# Minibinder mutations against an Actinomadura NIPSNAP family protein

The target is a NIPSNAP family containing protein from Actinomadura, possibly a single domain of it.

Target sequence: MTGVLDTVVLPEPTVEMWLRRWRGEYLPGARERGLRFERMWRCYTGPEQVTVYLLWSLQTAYDFYAMRAAAAADPSVTEFWAATDALAHDRERRVLEEVPCPAG

Starting binder sequence: DSTEYEFEADSDDFSLVLKAKNPEEAQEQFEKLFEAAGKLYKKAKDDGDDEDLAEVLKKFRALFALYNELEPYVKFP

The predicted pose of the binder on its target:
Amino acid sequence: MTGVLDTVVLPEPTVEMWLRRWRGEYLPGARERGLRFERMWRCYTGPEQVTVYLLWSLQTAYDFYAMRAAAAADPSVTEFWAATDALAHDRERRVLEEVPCPAG
Amino acid sequence: DSTEYEFEADSDDFSLVLKAKNPEEAQEQFEKLFEAAGKLYKKAKDDGDDEDLAEVLKKFRALFALYNELEPYVKFP
């Protein structure tokens, strides 16, 4: 299993608007490209600052390549992240490989 | 003043080095490496060549390491 972790650092007043745009504009296309949404968290990191964590999964390493190739062909993906960059203090994506582990 | 940045990723017996002067050049070079690996994967899978498939998967692991190193610099879409 391949994991993808998105981290978006936002001004607190923009969080609810960003979540609506993410859900309406990004999430459907992401699912069509093979990303399975697993979970979201938020963390209040100071006055007026919220960090949002979004965890996705894909079945294989090749699926990450295929997903990115499809995203590169879709201008709405670039537009979404550009709009996010205009609001966010920072964002990051990490690609992860699952390590099977006994319950800790 | 033009500064060239270097990014390196290793896995097993395979390593990648990428040098770029700016995020746009880094992204362009990375996408070429990624596309090449994708083509090799498709060929190995279509040919039913399990040894080639295993080798390409090692290349993807190195590319994942490179992606993670580049992402803060490039901010991939």
């Amino acid at each position: 299993m391949t994991g993808v972790l998105d981290t978006v650092v936002l001004p607190e007043p923009t969080v609810e608007m960003w979540l609506r745009r993410w859900r309406g504009e990004y999430l459907p296309g992401a699912r069509e490209r093979g990303l399975r949404f697993e979970r979201m968290w938020r963390c209040y990191t100071g006055p007026e600052q919220v960090t949002v964590y979004l965890l996705w999964s894909l079945q294989t390493a090749y699926d990450f390549y295929a997903m990115r190739a499809a995203a590169a062909a879709d201008p709405s993906v670039t537009e979404f992240w550009a709009a996010t960059d205009a609001l966010a203090h920072d964002r990051e994506r990490r690609v992860l490989e699952e390590v099977p582990c006994p319950a800790g | 003043d033009s500064t060239e940045y270097e990014f390196e990723a290793d896995s097993d017996d395979f390593s990648l080095v990428l040098k770029a002067k700016n995020p746009e050049e880094a992204q362009e070079q990375f996408e070429k490496l990624f596309e090449a690996a994708g083509k090799l994967y498709k060929k190995a899978k279509d040919d039913g060549d399990d040894e080639d498939l295993a080798e390409v998967l090692k290349k993807f692991r190195a590319l994942f390491a490179l992606y993670n190193e580049l992402e803060p610099y490039v901010k991939f879409p």

All structures and binding effects described here are computed predictions, not experimental measurements.

Mutant 1. Pro77Asp changes the binder's C-terminal residue, a loop proline that only grazes target Val77, Thr78 and Trp81. The mutation is favored by the calculation, and this mutant replaces the starting design as the incumbent. The aspartate hydrogen-bonds to target Thr78, rests against Trp81 and forms a salt bridge with Arg91. A polar side chain probably suits this patch because it can engage groups that the proline ring leaves unused.

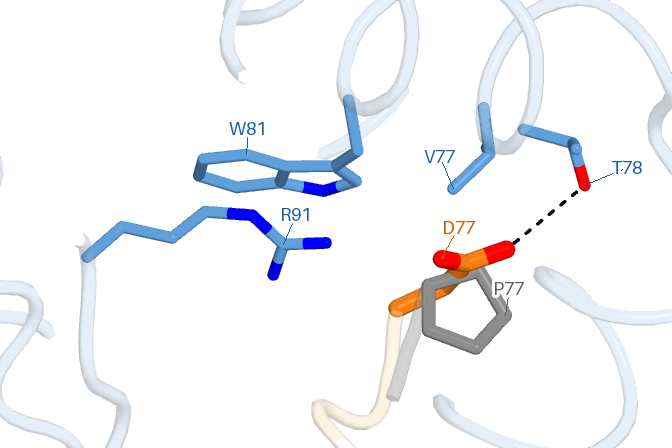
Pro77Asp beside target Val77, Thr78, Trp81 and Arg91, with the old side chain in gray, the new one in orange and target residues in blue. Only one of the repeated predictions is pictured each time, with dashes for its possible hydrogen bonds; the description keeps to bonds found in a majority of the models.

Mutant 2. Arg61Asn+Phe64Tyr alters the binder's second helix, where Arg61 forms a salt bridge with target Glu97 and Phe64 sits against target Thr2, Ala61, Phe64 and Val95. Predicted affinity is about the same, so the incumbent stays. Asn61 hydrogen-bonds to Glu97, while Tyr64 keeps the hydrophobic packing, loses Thr2 and hydrogen-bonds to the target backbone at Ala61 and Tyr65. Binder Glu35 also gains a hydrogen bond to Tyr65. The new bonds may offset the lost salt bridge, though the separate effects are unknown.

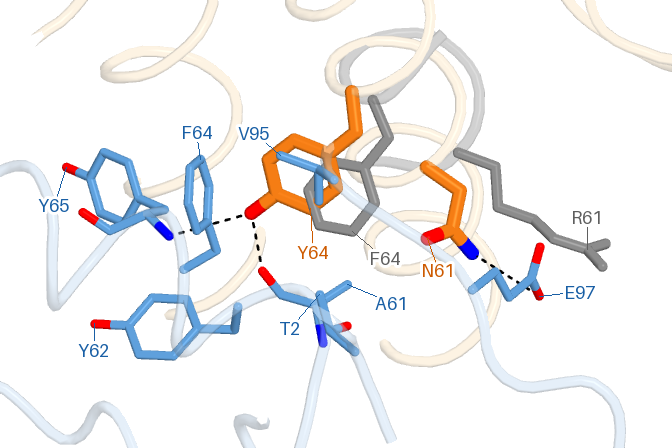
Arg61Asn+Phe64Tyr with target Thr2, Ala61, Tyr62, Phe64, Tyr65, Val95 and Glu97.

Mutant 3. Glu31Ala replaces a glutamate in the binder's first helix that forms a salt bridge with target Arg68. The result is a poorer predicted binder and is set aside. Alanine makes no lasting contact with the target, and a new backbone hydrogen bond between binder Asp77 and Arg68 apparently does not compensate. Because this is a single mutation, it is good evidence that the charge pair contributes in the model.

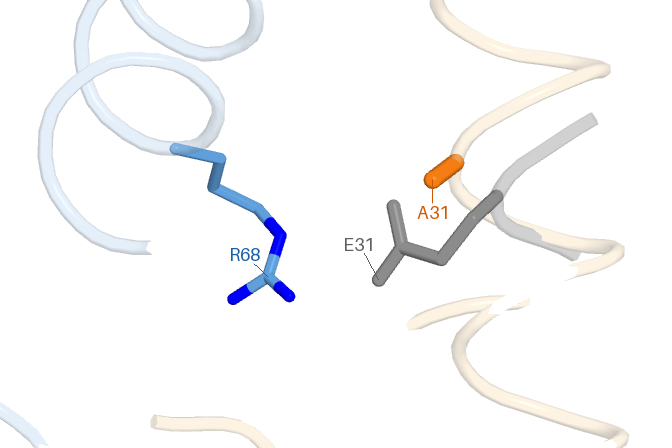
Glu31Ala with target Arg68.

Mutant 4. Gly38Gln adds a side chain in the first helix, at a spot that lightly brushes target Tyr62 and Tyr65. By the model, this mutant is less likely to bind, and Gly38 is retained. The glutamine does lie against Tyr65, so the added contact brings no benefit. Glycine may be useful here because it lets the helix approach the two tyrosine rings closely.

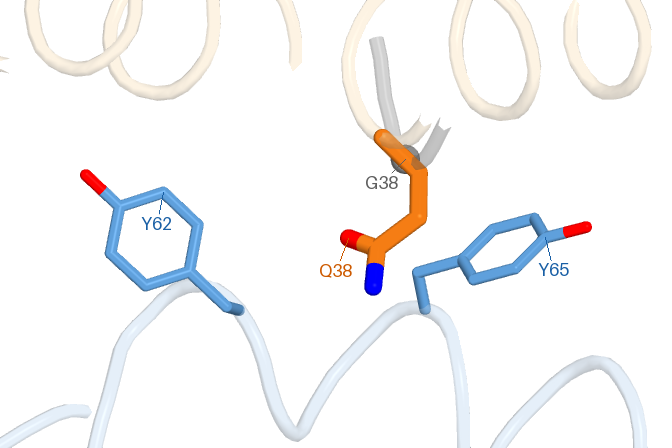
Gly38Gln with target Tyr62 and Tyr65.

Mutant 5. Glu31Asp+Glu71Gln shortens the partner of target Arg68 and neutralizes a glutamate in the second helix. Binder Glu71 lies against target Glu92 and Arg93 and hydrogen-bonds to the Arg93 backbone, placing its negative charge near that of Glu92. The pair is disfavored by the calculation and is dropped. Asp31 still forms the salt bridge, and Gln71 keeps the old contacts without the like charge, so the contacts do not explain the result. Poorer geometry from the shorter acid is one possibility.

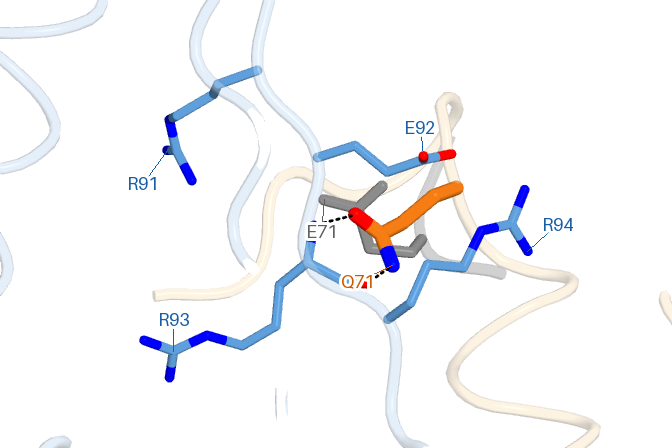
Glu71Gln with target Arg91, Glu92, Arg93 and Arg94.

Mutant 6. Tyr67Lys+Asp77Phe changes the second helix and the C-terminus. Binder Tyr67 packs against target Phe64, Arg68, Arg93 and Val95, while Asp77 engages Thr78, Trp81 and Arg91. The combination is predicted to be severely damaging, and the incumbent stands. The model cannot place this binder reliably, so no new contacts can be described. Lysine would remove a broad aromatic surface and put positive charge between arginines, and phenylalanine cannot make the aspartate's side-chain polar bonds. Either change could be responsible.

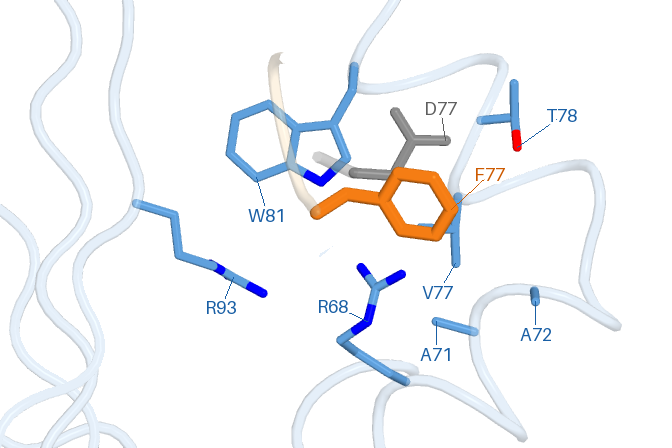
Asp77Phe with target Arg68, Ala71, Ala72, Val77, Thr78, Trp81 and Arg93.

Mutant 7. Glu69Gln+Glu71Ser removes two acids from the second helix. Binder Glu69 has no stable target contact, and Glu71 is the one lying next to target Glu92. Predicted affinity is higher, making this the new incumbent. Gln69 stays out of the interface, while Ser71 hydrogen-bonds to Glu92. Binder Pro72 now touches Glu92 and Lys75 gains contact with target Arg91, although Asp77 loses its bond to Thr78. Replacing a repelling charge with a small hydrogen-bond donor is a plausible explanation, but neither mutation is tested alone.

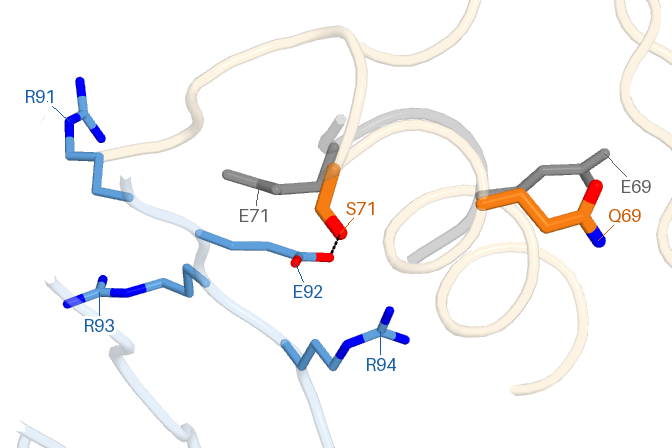
Glu69Gln+Glu71Ser with target Arg91, Glu92, Arg93 and Arg94.

Mutant 8. Tyr41Trp+Lys75Gly enlarges a first-helix ring that rests on target Tyr62 and removes a side chain from the C-terminal loop. Binder Lys75 forms a salt bridge with target Asp90 and meets Arg91 through packing and a backbone hydrogen bond. This is a much poorer predicted binder, and neither mutation is kept. Trp41 still touches Tyr62, but Gly75 retains only the backbone bond, and binder Ser71 loses its hold on Glu92. A loop that is more flexible and lacks its charge anchor could account for the drop, though the tryptophan may share the blame.

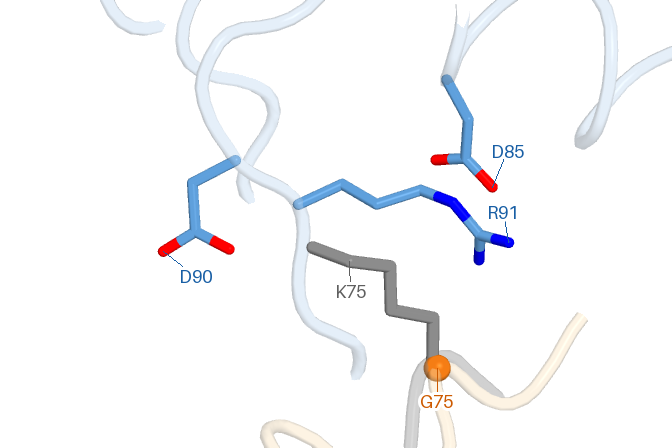
Lys75Gly with target Asp85, Asp90 and Arg91.

Mutant 9. Asp77Gln makes the terminal side chain longer and neutral. In the incumbent's structure, Asp77 rests on target Trp81 and has a backbone hydrogen bond with Arg93. The mutation is predicted to be tolerated, with no clear gain, so aspartate stays. Gln77 keeps both contacts and also packs against and hydrogen-bonds to target Thr78. Elsewhere, binder Glu35 settles against Tyr65 and Lys75 loses its packing on Arg91. Position 77 seems to need polarity more than a negative side-chain charge.

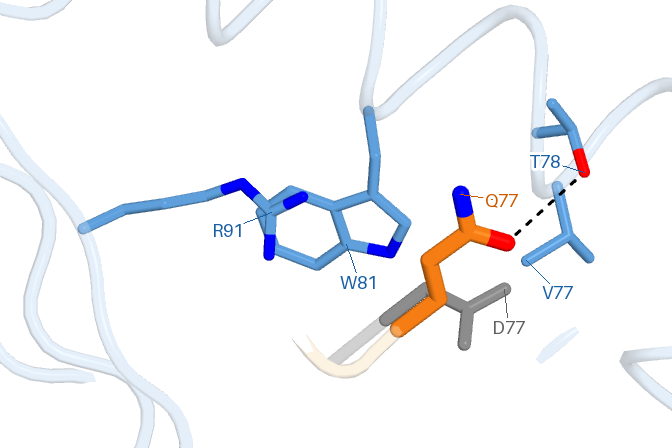
Asp77Gln with target Val77, Thr78, Trp81 and Arg91.

Mutant 10. Lys59Leu swaps a charged residue for a hydrophobic one at a second-helix position with no persistent target contact. The mutant is more likely to bind, by the model, and becomes the incumbent. Leucine does not engage the target either, so the contacts offer no explanation. It might steady the helix or improve the binder's own packing next to the interface residue Phe60.

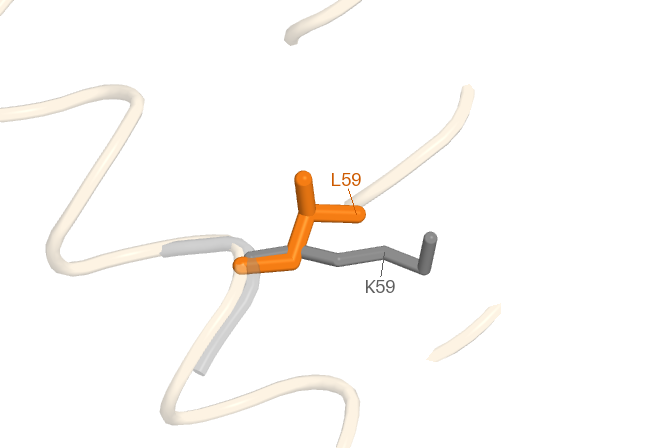
Lys59Leu, with no target residue near enough to be drawn.

Mutant 11. Asn68Arg lengthens a second-helix residue that lies against target Arg94 and hydrogen-bonds to the backbone of Val95. Predicted affinity is far lower, and the asparagine is retained. No dependable bound arrangement emerges for the mutant. A short amide is well suited to bonding with the edge of a strand, whereas arginine is probably too long and would bring positive charge close to target Arg93 and Arg94.

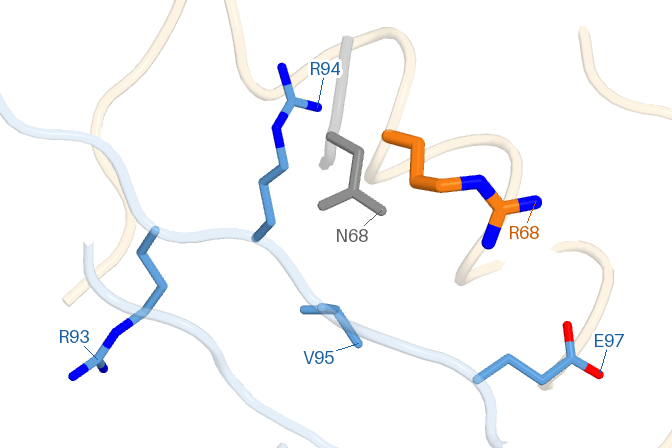
Asn68Arg with target Arg93, Arg94, Val95 and Glu97.

Mutant 12. Phe76Tyr+Asp77Glu makes conservative changes at the end of the loop. Binder Phe76 has a backbone hydrogen bond with target Arg91, and Asp77 has a salt bridge with Arg91, packing on Trp81 and a backbone bond with Arg93. The pair is predicted to be advantageous and is carried forward as the incumbent. Tyr76 shows the same contact as phenylalanine. Glu77 gives up the salt bridge, keeps its other contacts and reaches target Thr78, with which it packs and hydrogen-bonds. The extra reach may help, but glutamine makes similar contacts in mutant 9 without a gain, so the charge or Tyr76 may also matter.

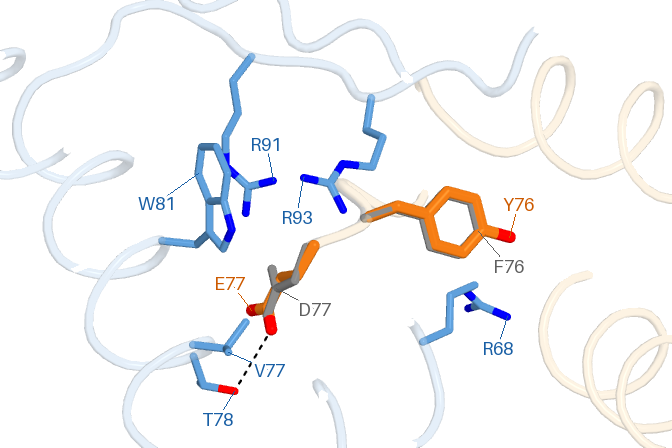
Phe76Tyr+Asp77Glu with target Arg68, Val77, Thr78, Trp81, Arg91 and Arg93.

Mutant 13. Gly38Ser puts a small polar side chain where the first helix skims target Tyr62 and Tyr65. The calculation disfavors it, leaving the incumbent in place. Serine touches both rings, but target Tyr65 loses its hydrogen bond with binder Glu35 and its packing with binder Phe60. Taken with the glutamine result, this suggests that even a small side chain here disturbs the fit around Tyr65.

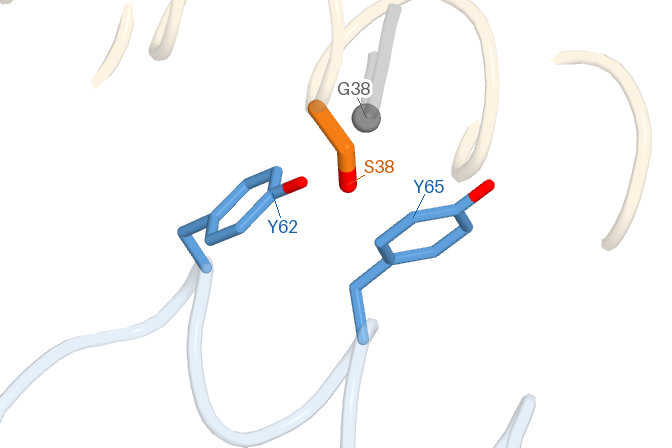
Gly38Ser with target Tyr62 and Tyr65.

Mutant 14. Tyr41Trp+Glu77Asp enlarges the ring against target Tyr62 and shortens the terminal acid, which contacts target Thr78, Trp81 and the Arg93 backbone. Predicted affinity is lower, and the pair is discarded. Trp41 finds no partner beyond Tyr62. Asp77 regains the Arg91 salt bridge, touches target Val77 and adds a backbone bond with Trp81, but it loses Thr78. The cost could come from that loss, from the bulkier ring or from both.

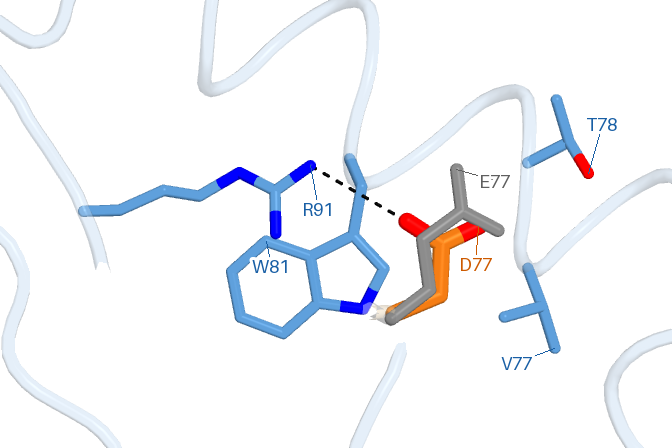
Glu77Asp with target Val77, Thr78, Trp81 and Arg91.

Mutant 15. Glu35Arg+Tyr76Arg introduces positive charge in the first helix and the loop. Binder Glu35 packs against and hydrogen-bonds to target Tyr65, and Tyr76 has a backbone bond with Arg91. The model rates this mutant much less likely to bind, so the incumbent is unchanged. Arg35 hardly reaches Tyr65. Arg76 keeps the backbone bond and lies against Arg93, but it sits near the like charge of target Arg68. Binder Tyr67, Ser71 and Lys75 also lose interactions with Arg94, Glu92 and Arg91, respectively. Repulsion and the weakened hold on Tyr65 may both contribute.

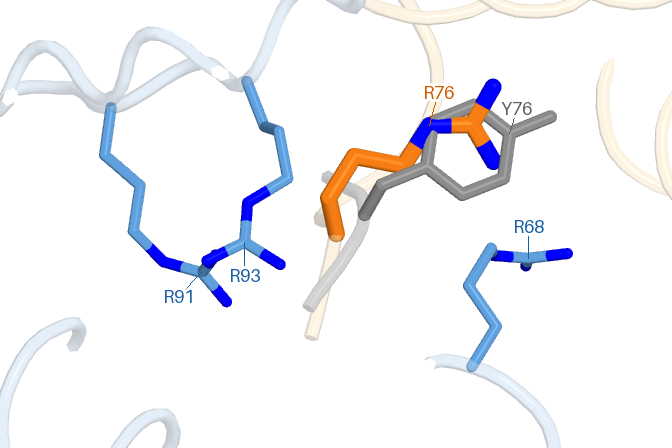
Tyr76Arg with target Arg68, Arg91 and Arg93.

Mutant 16. Glu31Asp+Tyr41Trp changes the first-helix residues that pair with target Arg68 and rest on target Tyr62. The combination is strongly disfavored by the calculation and is not adopted. Both contacts survive and binder Tyr76 gains packing on Arg93, while Glu35 loses its hydrogen bond to Tyr65. These shifts hardly explain so large a drop. Every mutant containing Asp31 or Trp41 fares worse than its incumbent, which casts doubt on both, although neither is tested alone.

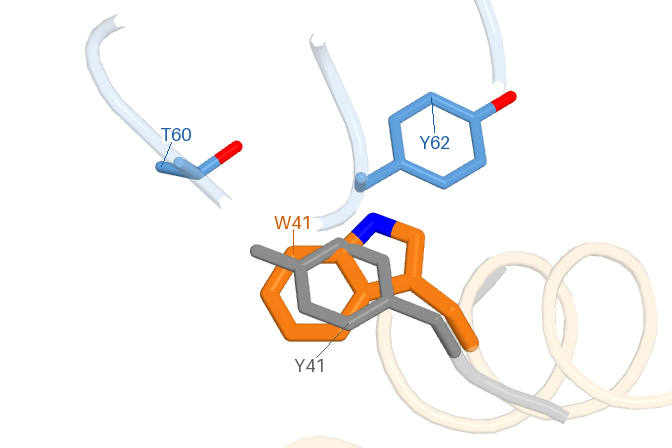
Tyr41Trp with target Thr60 and Tyr62.

The best design is mutant 12, which differs from the start by Lys59Leu+Glu69Gln+Glu71Ser+Phe76Tyr+Pro77Glu. It is a far better predicted binder than the starting design, and its interface is modelled with confidence.

Final binder sequence: DSTEYEFEADSDDFSLVLKAKNPEEAQEQFEKLFEAAGKLYKKAKDDGDDEDLAEVLKLFRALFALYNQLSPYVKYE

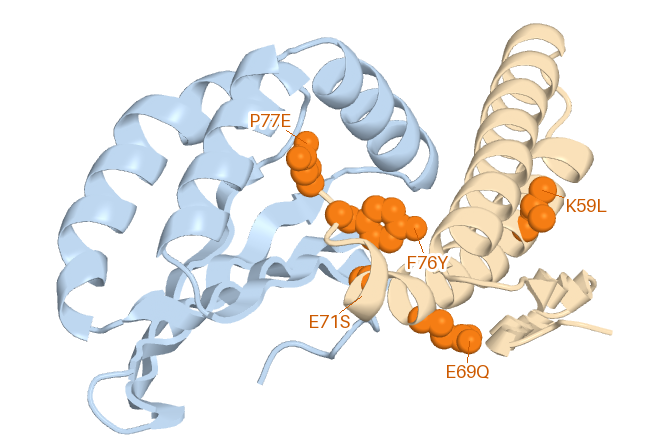
The whole final complex, with the target in pale blue, the binder in pale orange and side chains that differ from the start as orange spheres.

The predictions favor a binder that covers target Ala61, Tyr62, Phe64, Tyr65 and Val95 with aromatic side chains, supplied here by binder Phe34, Tyr41, Phe60, Phe64 and Tyr67. Glycine is preferred at binder position 38, beside the target tyrosines. Around this core, binder Glu31 pairs with target Arg68, Glu35 with Tyr65, Arg61 with Glu97 and Lys75 with Asp90, although Arg61Asn+Phe64Tyr is tolerated.

Along the target strand, the model favors short polar residues, with binder Asn68 at the Val95 backbone and Ser71 at Glu92. The best design ends with an aromatic residue at 76 and a polar one at 77 that reaches target Thr78 and Trp81, and it benefits from leucine at 59, away from the interface. The predictions argue against adding a side chain at 38, removing the acid at 31 or placing arginine at 68. On the weaker evidence of paired mutations, they also discourage Asp31, Arg35, Trp41, Gly75, Phe77 and positive charge at 67 or 76, near the target's arginines.